# A minibinder on a sigma-70 surface

The binder covered a largely helical surface of an RNA polymerase sigma-70 domain-containing protein from Bacillaceae, where arginines lay among hydrophobic side chains and loops. The 69-residue starting design was highly acidic, with two helices joined by a loop.

Target: MQSLNYEDQALWARWKEWKDPAAGDDLMRRYMPLVTYHVGRISIGLPKSVHKEDLISLGMLGLYDALEKFDPGRDLKFDTYASFRIRGAIIDGLRKEDWLPRTSREKKKK

Starting binder: MDIEELFFYIYISLMDIPNGIVEEVDEDEDDDDDDDEEEDEAIEMGLEIFMLIDDFYDLLMALYKSLNQ

Every structure and binding outcome here was predicted from a modeled interface, not measured. Each round mutated the running best and was compared with it.

## The second helix

Introducing D40S, L47R and F50Y in round 1 was predicted to lower binding, and the starting design stayed. Binder Asp40 had formed a salt bridge with target Arg74, while binder Leu47 had rested on target Thr80 and Ser83, and binder Phe50 on target Phe84 and Arg87. The variant could not be placed reliably, so its contacts offered no explanation.

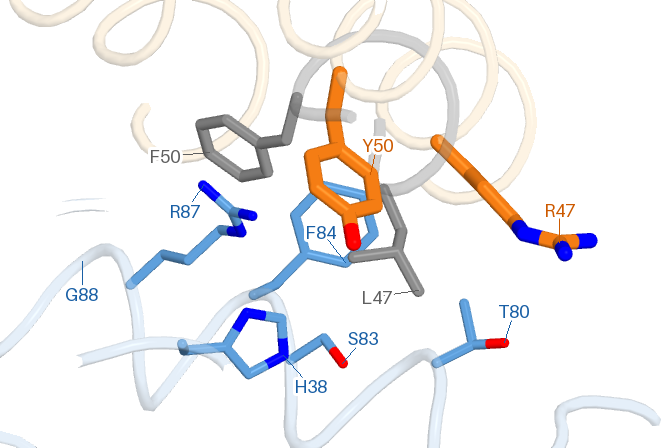
F50Y and L47R near target Thr80, Ser83, Phe84 and Arg87, with old side chains gray, new ones orange and target residues blue. In every panel, a dashed line is a polar contact in that particular model; the text goes by what most predictions agree on, which may be fewer bonds.

Round 2 brought D16A, D40N and L47V, and the predicted hold tightened, making this the running best. Binder Val47 kept leucine's partners and added target Phe84. Binder Asn40 replaced the salt bridge with hydrogen bonds to target Arg74 and the Asp75 backbone, while binder Ala16, on the first helix, gave up a salt bridge to target Arg95. Better local fit may have outweighed the lost charge pairs.

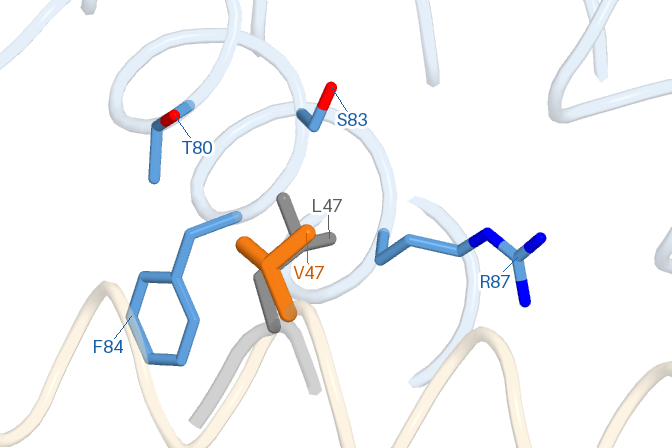
L47V beside target Thr80, Ser83 and Phe84.

## The first helix and neighboring contacts

In the model, round 3's Y11K, D26Y and D36Q left the binder better at binding, and all were kept. Binder Tyr11 had leaned on target Ile42; lysine did too, but also hydrogen-bonded to the backbone of target Arg41, Ile42 and Ile44. Its amine suits exposed carbonyls, a plausible source of the gain. Binder Gln36 settled against target Arg74, while binder Tyr26 found no stable partner.

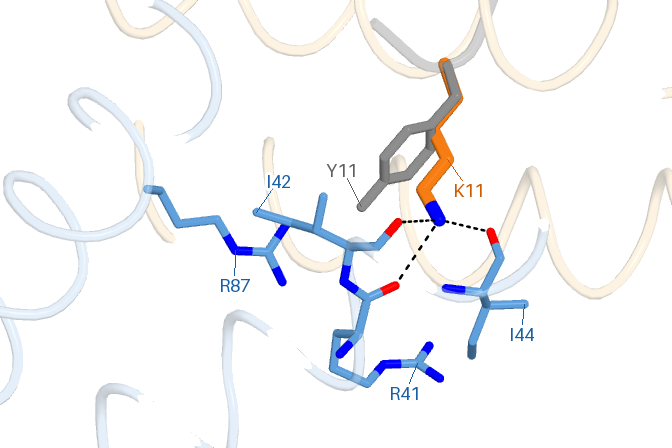
Y11K beside target Arg41, Ile42 and Ile44.

Under E5D and N19Y in round 4, the predicted interface became stronger, and both carried forward. Binder Tyr19 retained asparagine's hydrogen bond to target Asp92 and also lay against target Phe84 and Gly88. A glycine leaves room on a helix face, which the ring probably filled. Binder Asp5 gained contact with target Pro47, so the credit could not be assigned.

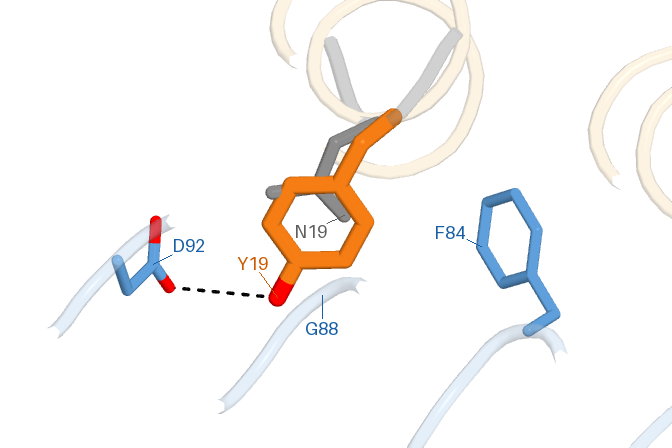
N19Y with target Phe84, Gly88 and Asp92.

## The target's arginine-bearing helix

Introducing E23Q, E39D and F50H in round 5 was predicted to lower binding sharply, and they were dropped. Binder His50 hydrogen-bonded to target Arg87 but lost phenylalanine's contacts with target Phe84 and Ile91. The shorter binder Asp39 lost the salt bridge to target Arg74, and binder Tyr19 left target Asp92. Removing binder Glu23's like charge near that aspartate evidently did not compensate.

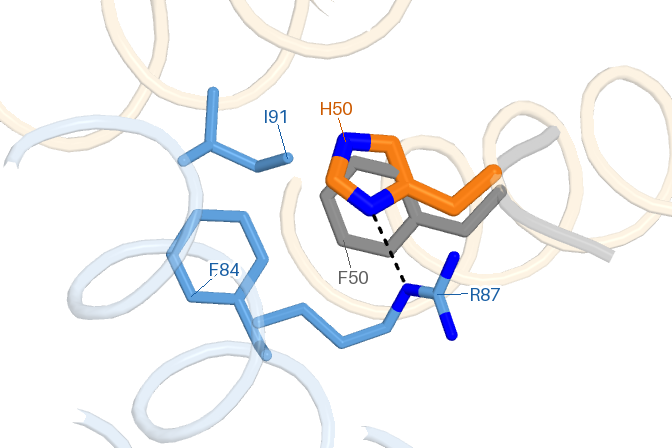
F50H among target Phe84, Arg87 and Ile91.

Round 6 tried G20D alone; the predicted hold was about the same, so glycine stayed. Binder Asp20 made a new salt bridge to target Arg95, while binder Phe8 lost contact with target Ile44. Exposed charge pairs compete with water, which may explain the lack of gain.

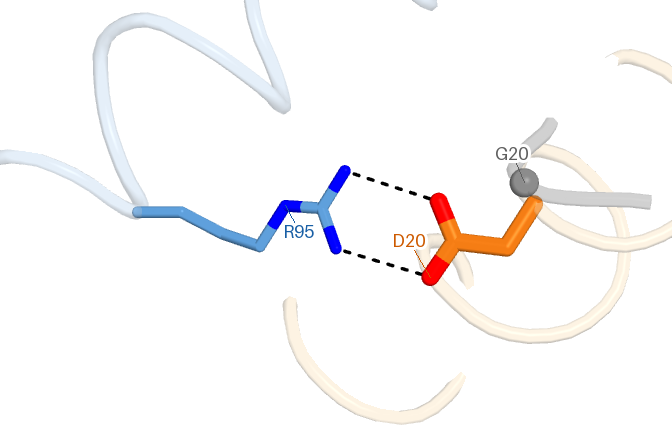
G20D beside target Arg95.

In the model, round 7's D54G left the binder far worse at binding, and it was discarded. Binder Asp54, on the second helix, had lain against target Arg41 and formed a salt bridge with target Arg87. No trustworthy pose emerged for the variant. Glycine removes the charge and tends to destabilize helices; either could have mattered.

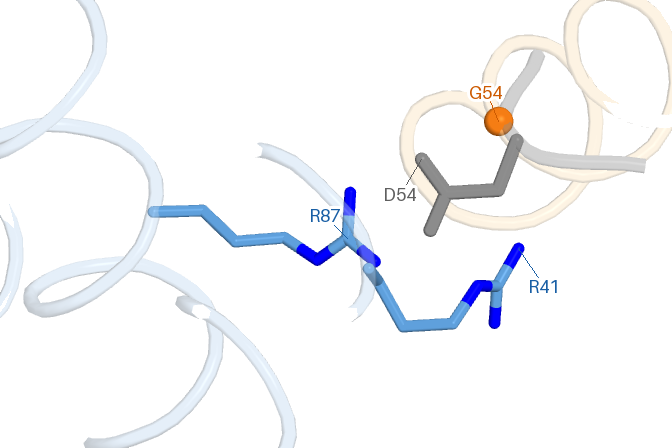
D54G near target Arg41 and Arg87.

## The target's loops and the interface rim

Under Y9L and E44D in round 8, the predicted interface became weaker, and neither was kept. Binder Tyr9 had touched target Trp99, whereas leucine met target Leu100. Binder Glu44 had reached target Leu76, but the shorter aspartate only grazed target Thr80. Lost reach may have hurt at either site.

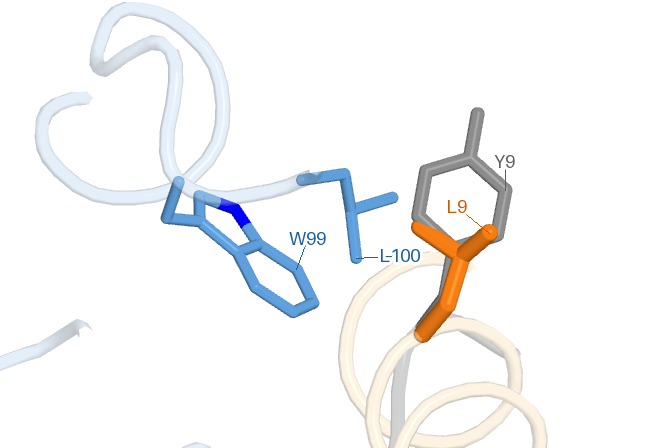
Y9L near target Trp99 and Leu100.

Introducing D5R, F8S and E39G in round 9 was predicted to lower binding, leaving the running best unchanged. Binder Phe8 had nestled against the target's Ile44–Pro47 loop and its Ile42, Leu94 and Trp99. Serine kept only Leu46 and a hydrogen bond to the Gly45 backbone, and binder Gly39 lost the bridge to target Arg74. These losses probably outweighed binder Arg5's new hydrogen bond to the target Trp99 backbone.

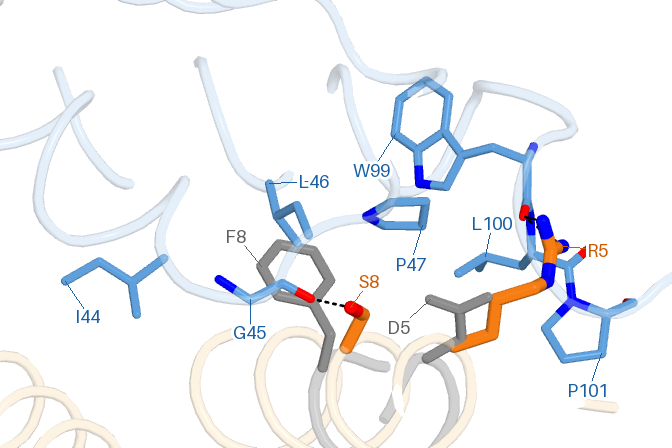
F8S and D5R near target Gly45, Leu46, Pro47 and Trp99.

Round 10 brought L6K, D33K and D35K; the predicted hold tightened, and all carried forward. None of these binder positions touched the target consistently before or after, and binder Tyr9 lost target Trp99. The contacts did not explain the gain, though the lysines may have eased repulsion within the acidic binder.

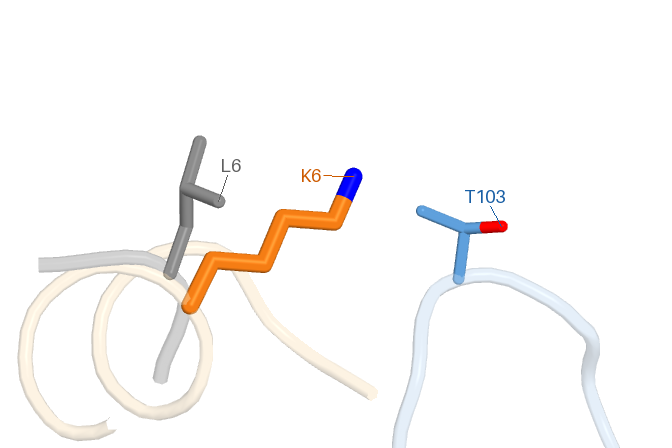
L6K with target Thr103.

In the model, round 11's K11L, N40W and E44M left the binder far worse at binding, and they were rejected. The variant's placement was uncertain. Leucine could not reproduce binder Lys11's hydrogen bonds to the target backbone, and tryptophan may have been too bulky for binder Asn40's site by target Arg74, Asp75 and Leu76. Binder Glu44 had also touched that leucine.

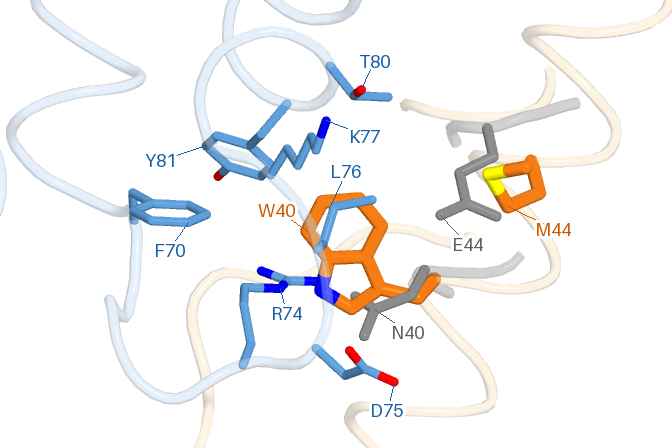
N40W and E44M laid onto the earlier design's pose, near target Arg74, Asp75 and Leu76.

Under F8L and Y9M in round 12, the predicted interface became weaker, and both were dropped. Binder Leu8 kept target Gly45 and Leu46 but lost Pro47 and Leu94, while binder position 9 moved from target Pro47 to Leu100 and Pro101. Hydrophobicity alone apparently could not replace the rings.

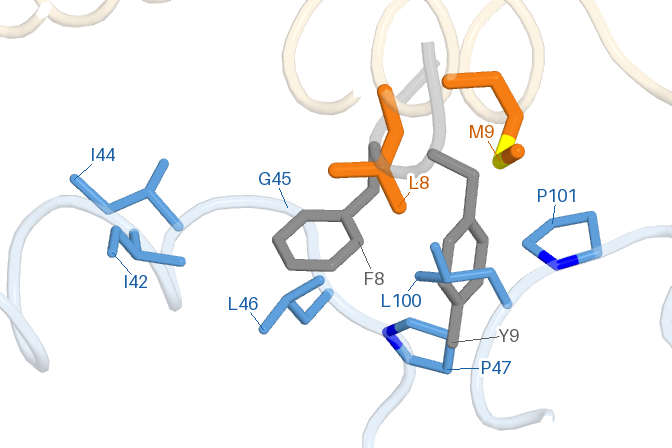
F8L and Y9M near target Gly45, Leu46, Pro47, Leu100 and Pro101.

## Hydrophobic contacts on both helices

Introducing I43V in round 13 was predicted to raise binding, and it became the running best. Binder Val43 kept target Phe84 but exchanged target Leu76 and Tyr81 for Thr80. Meanwhile binder Tyr26 met target Tyr81 and hydrogen-bonded to target Arg74. Removing one methyl group may have made room for the binder's loop to settle.

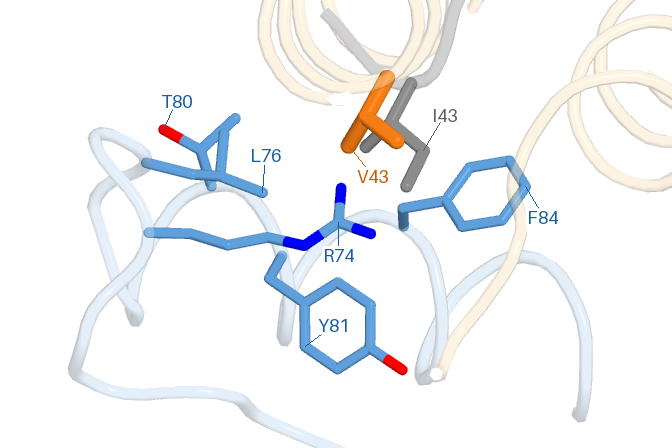
I43V among target Leu76, Thr80, Tyr81 and Phe84.

Round 14 tried M15S, G20D and E23D, and the predicted hold loosened, so none stayed. Binder Met15 had spanned target Ile42 and Ile91; serine reached only Ile91. Binder Asp23 kept glutamate's bridge to target Arg85 and binder Asp20 paired with target Arg95, but binder Tyr19 lost target Asp92. Since G20D had been neutral alone, lost methionine packing was a reasonable suspect.

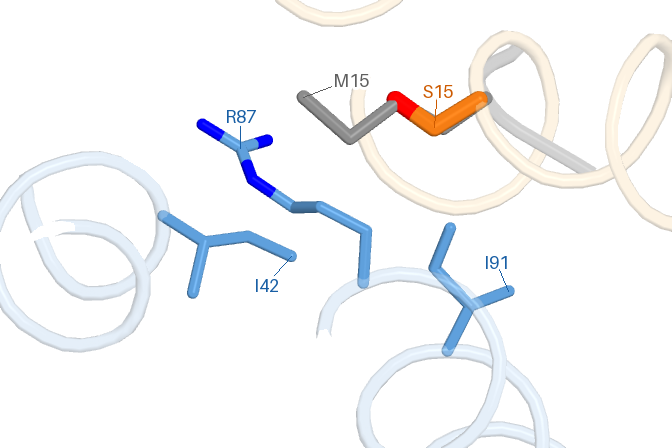
M15S near target Ile42 and Ile91.

In the model, round 15's F8V left the binder worse at binding, and phenylalanine stayed. Binder Val8 touched target Gly45, Leu46 and Trp99 but lost Ser43, Pro47 and Leu94. Serine and leucine had also missed the last two, and this isolated mutation supported the inference that the site needed a large ring.

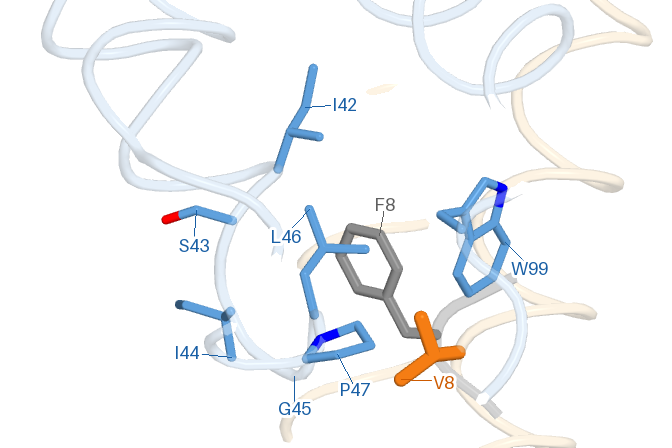
F8V beside target Ser43, Gly45, Leu46, Pro47 and Trp99.

Under E27D, E29A and F50M in round 16, the predicted interface became neither stronger nor weaker, and they were not kept. In the binder's loop, position 27 retained its backbone hydrogen bond to target Arg74, and position 29 still had no partner. Binder Met50 kept target Arg87 but lost Phe84 and Ile91. Histidine had lost those too, so its round's decline more likely reflected polarity or the accompanying mutations.

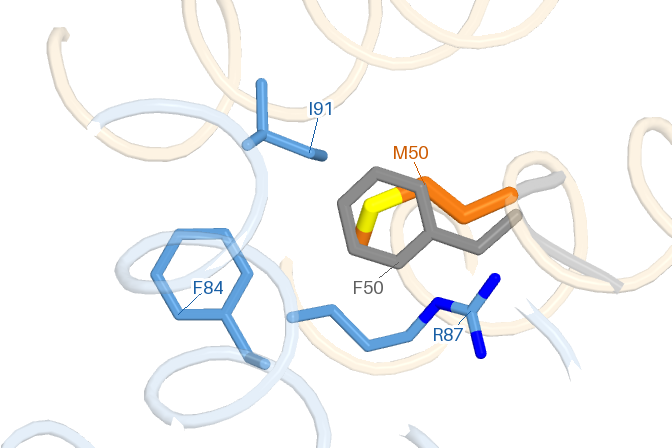
F50M among target Phe84, Arg87 and Ile91.

## The whole interface

The overall best came from round 13. It had a confidently modeled interface and was predicted to bind far better than the start.

Final binder: MDIEDKFFYIKISLMAIPYGIVEEVYEDEDDDKDKQEEENEAVEMGVEIFMLIDDFYDLLMALYKSLNQ

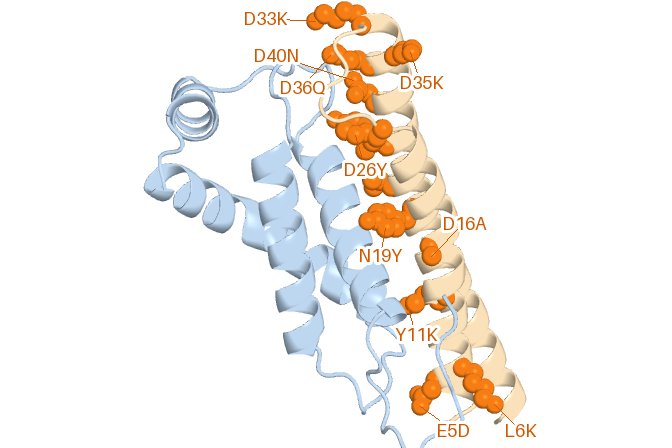
The final complex, with the target pale blue, the binder pale orange and side chains differing from the start as orange spheres.

## What this target wants

The predictions favored phenylalanine at binder position 8, against the target's Gly45–Pro47 loop and Leu94, and aspartate at binder position 54, by target Arg41 and Arg87. They also favored valine over isoleucine at binder position 43, beside target Phe84. Single mutations supported each choice.

Less certainly, from combined mutations, they favored binder Lys11 for the target backbone, Met15 and Tyr19 for nonpolar packing, Val47 near target Phe84, and a nonpolar residue at position 50. Around target Arg74, they favored binder Glu39 and Asn40.

The predictions argued against shrinking binder Phe8 or placing glycine at position 54 and, more tentatively, against a polar residue at 50 or a bulky one at 40. They did not reward acid everywhere: an added salt bridge to target Arg95 brought no predicted gain.